Scientist: The target is an archaeal ArsR family transcriptional regulator: MTLERFNLIRSKKIGKTLHYFITDVSEDYDQFKIIFLNPLIPKILEEFFKDELIKVSTIGKALDMYSGTILYHIKKMKELDLLKSAKNQVGKKIHLVNIELLKRYNDYFKEPDFSILLKGL

The starting minibinder is: MRVLIYLNGENFQVEVYRPDGELTKVIYIPKYFSARRVLNVLREILGRELSERELRELAAAAMAIREGRIPRYVLLVPQ

Predicted complex (target, then binder):
């Protein structure tokens, strides 16, 4: 599932004219709205944005969370394409925040405000 | 070309006309969208045809229309 689907522009040709409809994106955004009800999710994303190599235990200490809880949230964020795992050139695991998705989310919903991450674009 | 924008019920209605008068595109944008959301929609659909200044001009016009300051707006785009 890609970021482009959140900007649900649909078109229909009627005669020679192309009609564009912007659907209410509530269905595609429901899972995002649900996960963002937890105020710690934006904070976890900020930690990975600041340091792609940050360890889960370090995030847990910073946010007063158990590592197992953070791992559960990482799994959910990957399922929603908010976060990607990769390896750097030396084989170390990194986590990449999907800034494009957060930008499109804030185009439609003001909360959470991801503006600090979006300003870097 | 000409780009006309006005409020039609619950939507901003944006109409794009060729110089010969042929209607080529109609865009329906929910009226509760912020200026930023209106701008993003217009950029995605018309960004190859309009400059950033022209896109911002239309988004500002949408806000003025919603506030009741003008009933419609026409953007004349030089060819």
């Amino acid at each position: 599932m890609t970021l482009e689907r959140f900007n649900l522009i649909r078109s229909k040709k009627i005669g020679k004219t192309l009609h564009y409809f912007i659907t209410d994106v509530s269905e595609d955004y429901d899972q995002f709205k649900i996960i963002f009800l937890n105020p710690l999710i934006p904070k976890i994303l900020e930690e990975f944005f600041k340091d792609e190599l940050i360890k889960v235990s370090t995030i847990g200490k910073a946010l007063d969370m158990y590592s197992g809880t953070i791992l559960y949230h990482i799994k959910k964020m990957k399922e929603l394409d908010l976060l990607k795992s990769a390896k750097n050139q030396v084989g170390k695991k990194i986590h990449l925040v999907n800034i494009e998705l957060l930008k499109r989310y804030n185009d439609y919903f003001k909360e959470p405000d991801f503006s600090i991450l979006l300003k870097g674009l | 070309m000409r780009v006309l924008i006005y409020l039609n019920g619950e939507n901003f209605q944006v109409e794009v006309y060729r110089p010969d008068g042929e209607l080529t595109k109609v865009i329906y944008i929910p009226k509760y969208f912020s200026a930023r959301r209106v701008l993003n929609v217009l950029r995605e659909i018309l960004g190859r045809e309009l400059s950033e200044r022209e896109l911002r001009e239309l988004a500002a016009a949408a806000m003025a229309i919603r506030e009741g300051r003008i009933p419609r707006y026409v953007l004349l785009v030089p060819q």

Colleague: All the structures and binding effects here are computed predictions, not measurements.

Scientist: What does p.Tyr28Phe, on the binder's third strand, do in the first round?

Colleague: It makes a poorer predicted binder. Binder Tyr28 hydrogen-bonds to target His19, lies against His19 and Phe21, and pairs backbones with Tyr20. Phenylalanine keeps the ring without the hydroxyl, and the variant cannot be placed reliably, which suggests the hydroxyl matters. Tyr28 stays.

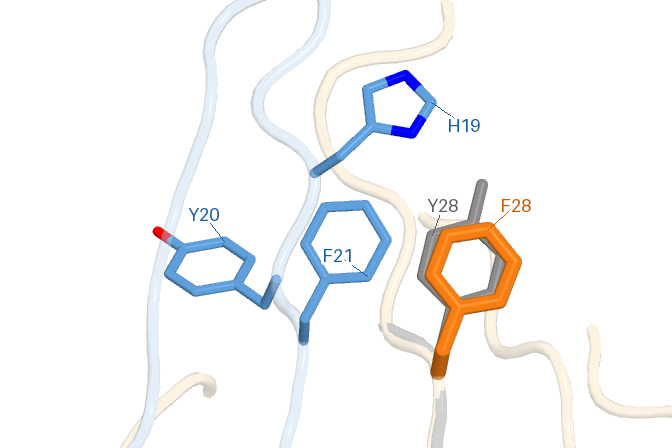
The p.Tyr28Phe variant is overlaid on the earlier pose, with the old side chain gray, the new one orange, and target His19, Tyr20 and Phe21 blue. These views use one predicted model apiece and draw its polar contacts as dashes; the text goes by what most predictions agree on, which may be fewer bonds.

Scientist: What about p.Asn11Glu, on the second strand?

Colleague: That is a far better predicted binder and becomes the best design so far. Asn11 has no stable partner, whereas the negatively charged glutamate forms a salt bridge with target Lys33 and rests against Phe109. The pose shifts, and binder Asn8 now meets target Phe109 and hydrogen-bonds to the backbone of Lys110 and Glu111. The charge pair plausibly anchors this whole patch.

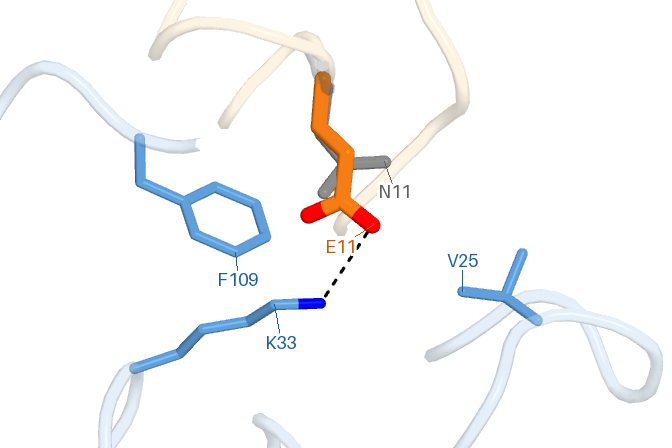
The p.Asn11Glu edit appears with target Val25, Lys33 and Phe109, the old binder overlaid on the new pose.

Scientist: With Glu11 carried forward, how does p.Asn8Leu on the first strand fare?

Colleague: The result is a much poorer predicted binder, so Asn8 remains. Leucine is similar in size but lacks the amide that bonds to the backbone of target Lys110 and Glu111. Losing that polar group may be why no dependable pose emerges.

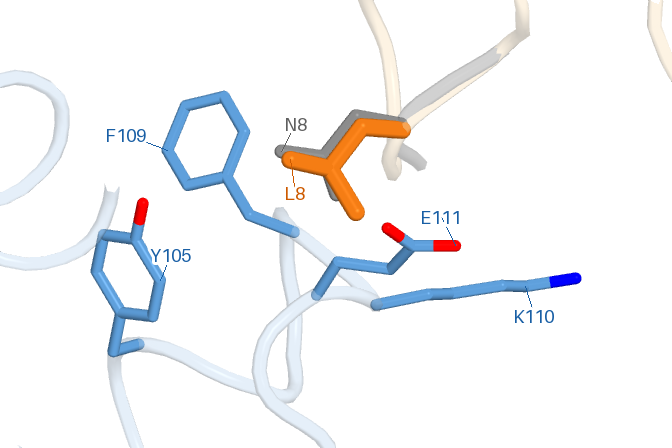
The p.Asn8Leu variant is overlaid on the earlier pose beside target Tyr105, Phe109, Lys110 and Glu111.

Scientist: And p.Glu11Asn/p.Lys31Arg/p.Tyr32His/p.Glu54Asp?

Colleague: This far poorer predicted binder is dropped. Its placement is uncertain, and it gives up the charge that pairs with target Lys33. Binder Lys31 and Tyr32, in a loop, and Glu54, on the second helix, have no regular contacts to lose. That points toward position 11, though this round cannot separate the edits.

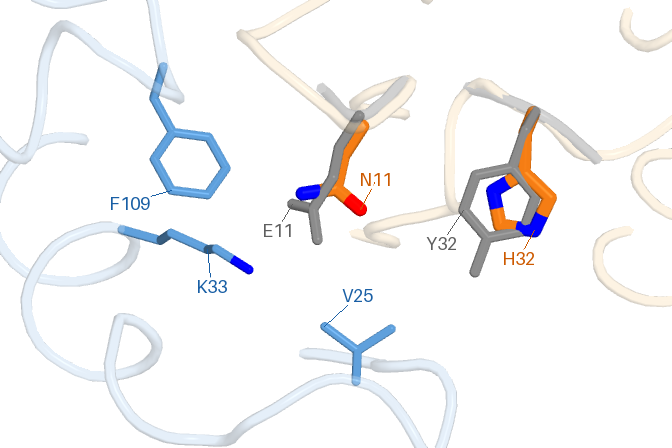
Edits p.Glu11Asn/p.Tyr32His are overlaid on the earlier pose with target Val25, Lys33 and Phe109.

Scientist: What happens with p.Ile45Phe, on the first helix?

Colleague: It yields a much poorer predicted binder, and Ile45 stays. Isoleucine sits against target Ile9 and Tyr20, while phenylalanine meets Tyr20 and Ile22. The binder's third strand gains contacts, but binder Glu10 loses its backbone bond and packing with target Tyr108, and binder Glu44 leaves target Ile9. The larger ring seems to reseat the binder at a net cost.

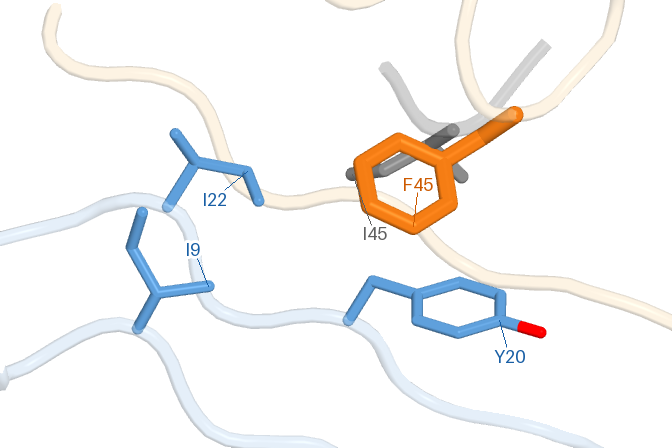
The p.Ile45Phe edit is shown with target Ile9, Tyr20 and Ile22.

Scientist: How about p.Gly9Ser/p.Glu10Asp/p.Thr24Val/p.Ile45Leu?

Colleague: Together they give a far poorer predicted binder with no trustworthy pose, and none is kept. Beforehand, binder loop residues Gly9 and Glu10 lie by target Tyr108, binder Thr24 on the third strand pairs backbones with target Leu18, and binder Ile45 meets target Ile9 and Tyr20. Replacing glycine could strain the loop, or leucine could fit differently, but no single cause is isolated.

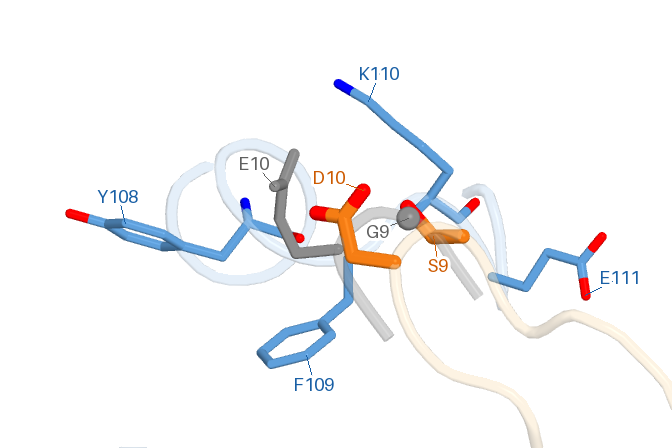
Edits p.Gly9Ser/p.Glu10Asp appear beside target Tyr108, Phe109, Lys110 and Glu111.

Scientist: What comes of p.Leu76Phe, on the fourth strand?

Colleague: A better predicted binder, now the best design so far. Neither side chain touches the target consistently. Elsewhere, binder Pro30 gains contact with target Val25, so the effect may be indirect, though the contacts don't show how.

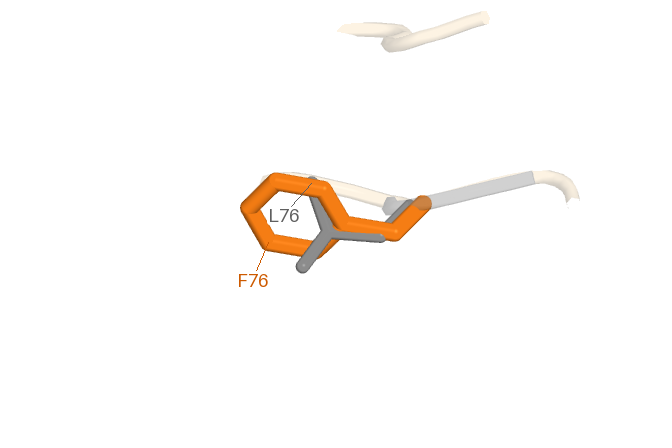
The p.Leu76Phe edit is shown with no target residue near enough to draw.

Scientist: Building on that, what does p.Asn8Arg/p.Glu11Trp/p.Leu23Gln/p.Val41Lys do?

Colleague: It produces a much poorer predicted binder, which is set aside. No reliable pose is found. The binder loses the Asn8 amide and the Glu11 charge, while its loop residue Leu23, against target Thr17, turns polar. Binder Val41, on the first helix, becomes charged where it faces hydrophobic target Ile22. Any of these could hurt.

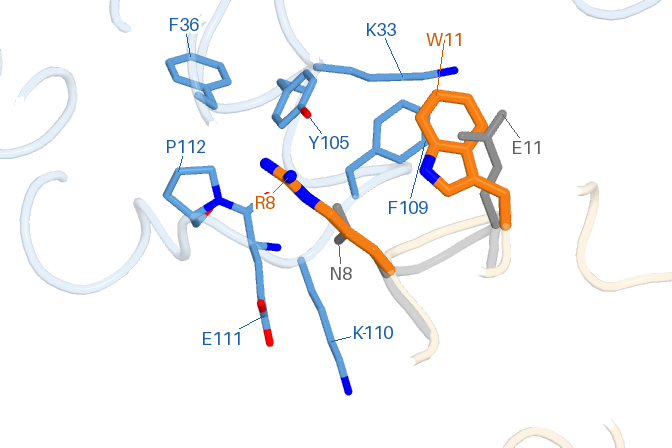
Edits p.Asn8Arg/p.Glu11Trp are overlaid on the earlier pose near target Lys33, Phe109, Lys110 and Glu111.

Scientist: And p.Asn8Lys by itself?

Colleague: That too is a far poorer predicted binder. Lysine still touches target Glu111, but loses Phe109 and the hydrogen bonds to the target backbone. The backbone bond from binder Glu10 to target Tyr108 also goes, as does the contact of binder Pro30 with target Val25. Since neither leucine nor lysine substitutes, the site appears to favor a short amide. Asn8 stays.

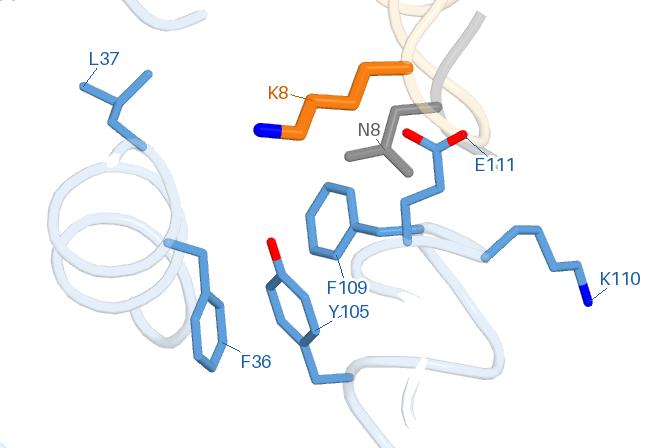
The p.Asn8Lys edit is shown among target residues including Phe109, Lys110 and Glu111.

Scientist: How does p.Tyr17Phe/p.Lys25Arg/p.Arg72Glu/p.Phe76Glu compare?

Colleague: It is a poorer predicted binder than the best design so far and is not kept. Binder position 25, on the third strand, lies against target Tyr20 as either lysine or arginine. Binder strand positions 17 and 76 and loop position 72 have no lasting contact before or after, so the contacts leave this decline unexplained.

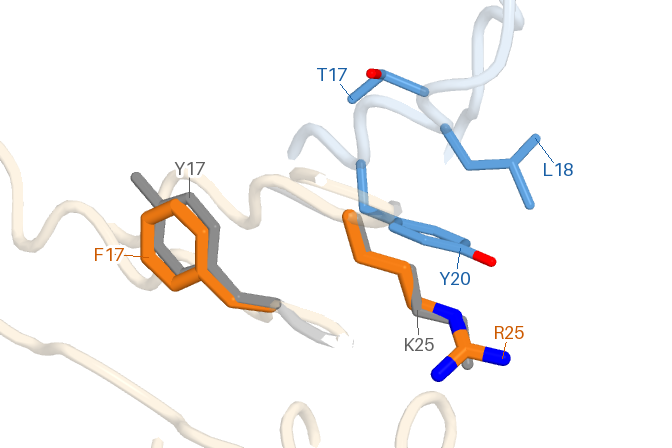
Edits p.Lys25Arg/p.Tyr17Phe appear with target Thr17, Leu18 and Tyr20.

Scientist: What about p.Tyr6Leu/p.Tyr28Arg/p.Glu44Asp/p.Arg72Met?

Colleague: These make a much poorer predicted binder, with no convincing placement, and are discarded. Binder Tyr28 lies against target His19, Phe21 and Lys33, so losing its ring is a plausible cause. However, binder Glu44 on the first helix, which reaches target Thr2, Leu3 and Ile9, is also shortened. Binder Tyr6 only grazes target Glu111, and binder Arg72 has no stable partner.

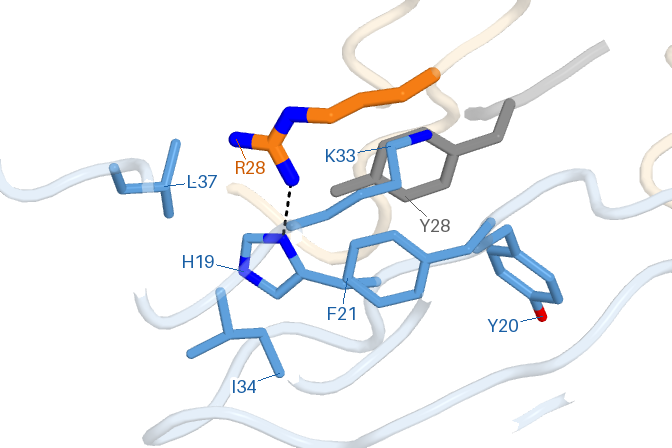
The p.Tyr28Arg edit is shown with target His19, Tyr20, Phe21, Lys33, Ile34 and Leu37.

Scientist: What does p.Val26Tyr do on the third strand?

Colleague: The design becomes a far poorer predicted binder, so Val26 remains. Tyrosine preserves the backbone bonds to target Leu18 and Tyr20 and the contact with His19, and even reaches Leu37. The contacts don't explain the drop, although a bulky ring may crowd the paired strands.

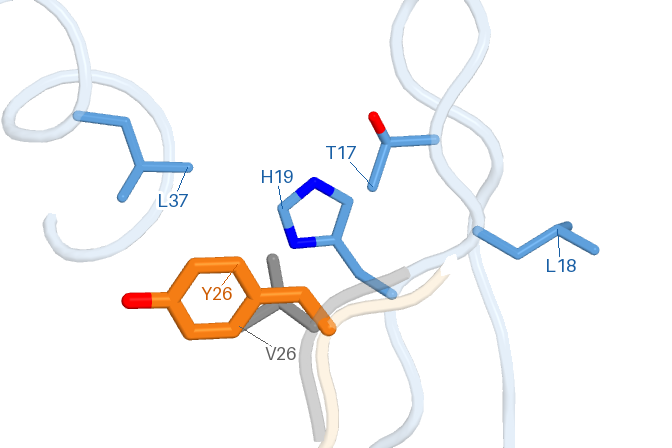
The p.Val26Tyr edit appears beside target Thr17, Leu18, His19 and Leu37.

Scientist: And p.Gln13Asn/p.Asp20Ser/p.Lys31Arg/p.Ala59Val?

Colleague: This is a better predicted binder, and all four edits enter the best design so far. Binder position 13, on the second strand, only brushes target Leu37 before and after. Binder loop positions 20 and 31 and helix position 59 make no sustained contact either way. Binder Val26 now settles against target Leu37, perhaps through a subtle adjustment, but no individual edit can take the credit.

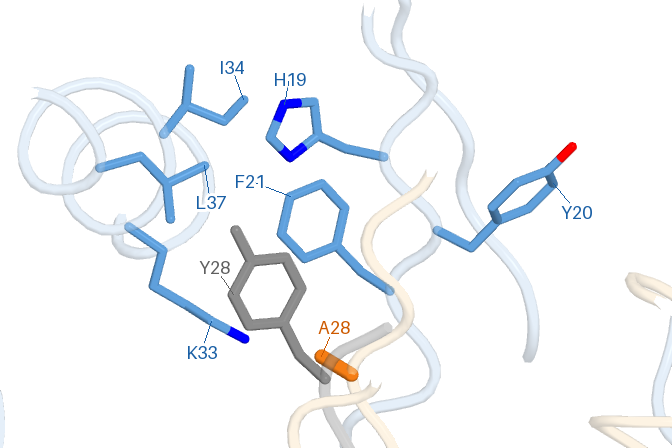
The p.Tyr28Ala variant is overlaid on the earlier pose with target His19, Tyr20, Phe21 and Lys33.

Scientist: That skips the round just before those four edits. What does p.Tyr28Ala do to the design that lacks them?

Colleague: It gives a much poorer predicted binder and is not carried forward. Alanine removes both the hydrogen bond to target His19 and the ring lying against His19, Phe21 and Lys33, and the pose becomes unreliable. Backbone pairing with target Tyr20 is apparently not enough. The design that then gains p.Gln13Asn and its companion edits therefore still has Tyr28.

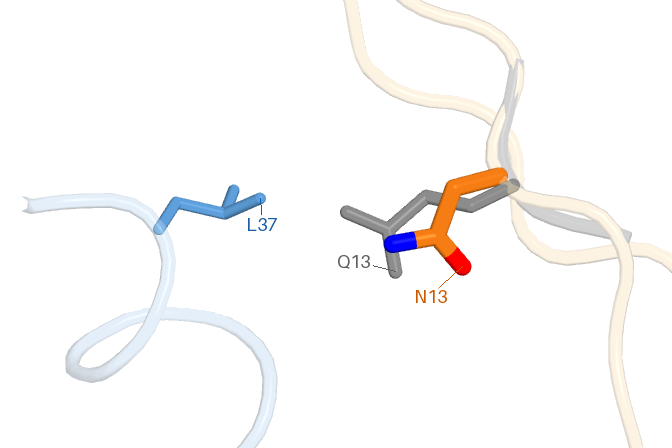
The p.Gln13Asn edit is shown beside target Leu37.

Scientist: With those four edits in place, how does p.Val26Ile fare?

Colleague: It is a poorer predicted binder, so valine stays. Isoleucine has the same backbone bonds to target Leu18 and Tyr20 and the same contacts with His19 and Leu37. Taken with the larger loss from tyrosine, this suggests that room here is limited.

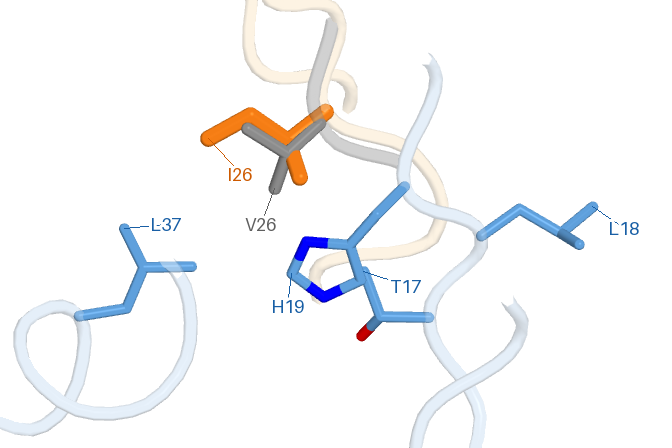
The p.Val26Ile edit appears with target Thr17, Leu18, His19 and Leu37.

Scientist: What about p.Thr24Val/p.Lys25Arg/p.Val26Ile/p.Glu44Ala?

Colleague: A poorer predicted binder results, and nothing is kept. The third-strand positions retain their contacts, but binder Ala44 only skims target Ile9, where glutamate rests against it. That may contribute, although the set includes p.Val26Ile, which is unfavorable alone.

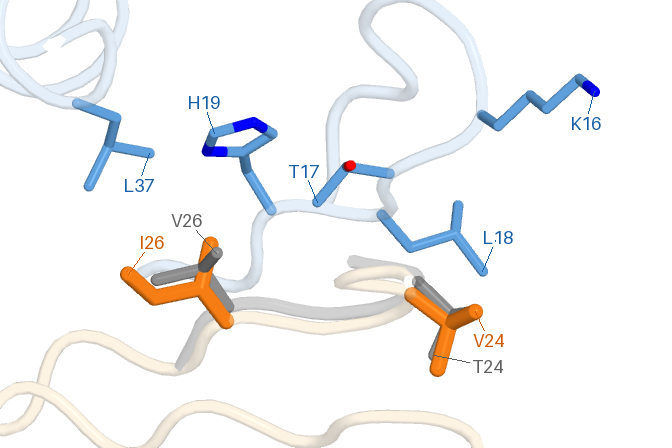
Edits p.Val26Ile/p.Thr24Val are shown with target Lys16, Thr17, Leu18, His19 and Leu37.

Scientist: What happens with p.Tyr6Phe, on the first strand?

Colleague: It leaves a poorer predicted binder, so Tyr6 remains. Tyrosine lightly touches target Leu37 and Glu111, while phenylalanine has no consistent contact, and binder Val26 loses target Leu37. The hydroxyl may help seat this edge of the interface.

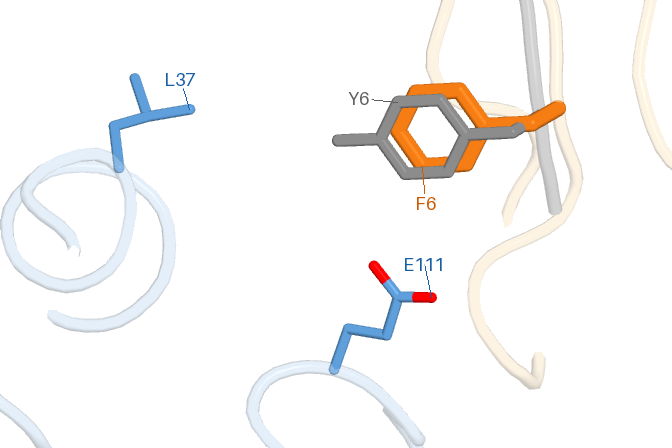
The p.Tyr6Phe edit appears beside target Leu37 and Glu111.

Scientist: And p.Glu11Asn on its own?

Colleague: The reversion is a poorer predicted binder, and Glu11 stays. Asparagine still meets target Phe109, but offers Lys33 a hydrogen bond in place of the salt bridge. This supports the inference that the charge itself helps.

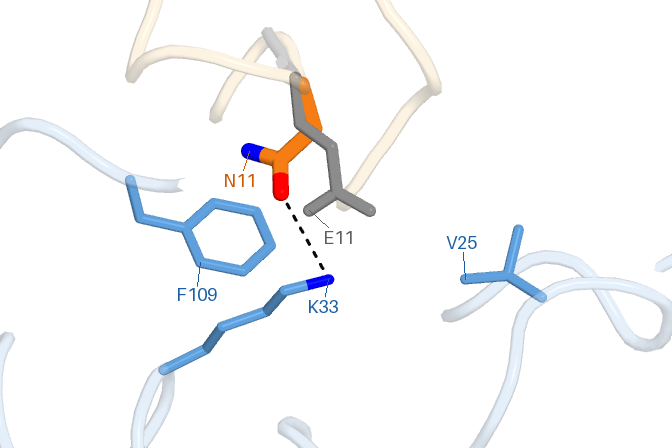
The p.Glu11Asn edit is shown with target Val25, Lys33 and Phe109.

Scientist: Which design is best overall?

Colleague: The one carrying p.Asn11Glu/p.Gln13Asn/p.Asp20Ser/p.Lys31Arg/p.Ala59Val/p.Leu76Phe. It is a far better predicted binder than the start, with a confidently modelled interface. Its sequence is: MRVLIYLNGEEFNVEVYRPSGELTKVIYIPRYFSARRVLNVLREILGRELSERELRELVAAAMAIREGRIPRYVLFVPQ

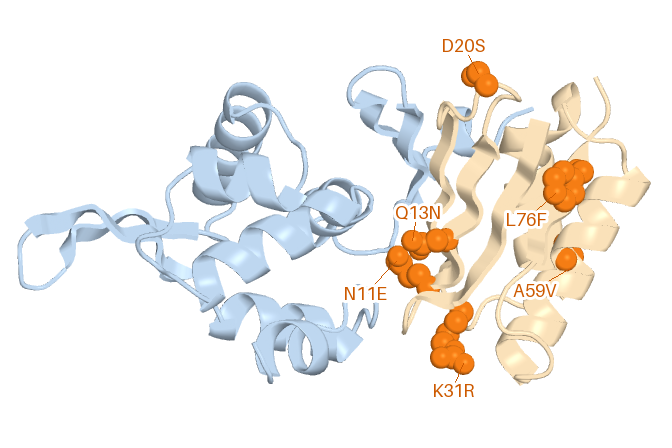
The final complex shows the target in pale blue and the binder in pale orange, with side chains that differ from the start as orange spheres.

Scientist: So what does this target want from a binder?

Colleague: The predictions favor a strand that pairs backbones with target Leu18 and Tyr20, here through binder Thr24, Val26 and Tyr28. They prefer a compact valine at binder position 26, and at 28 a tyrosine offering both ring and hydroxyl to target His19. Alongside, hydrophobic binder residues Ile27, Pro30, Phe33, Val41 and Ile45 cover target Ile9, Tyr20 and Ile22.

They also favor a second patch, with an acidic residue at binder position 11 facing target Lys33, a short amide at binder position 8 bonding to the backbone of target Lys110 and Glu111, and binder Glu10 pairing backbones with target Tyr108. They argue against replacing binder Asn8 or Tyr28, neutralizing Glu11, removing the Tyr6 hydroxyl, or adding bulk at positions 26 and 45, even when that bulk brings new contacts.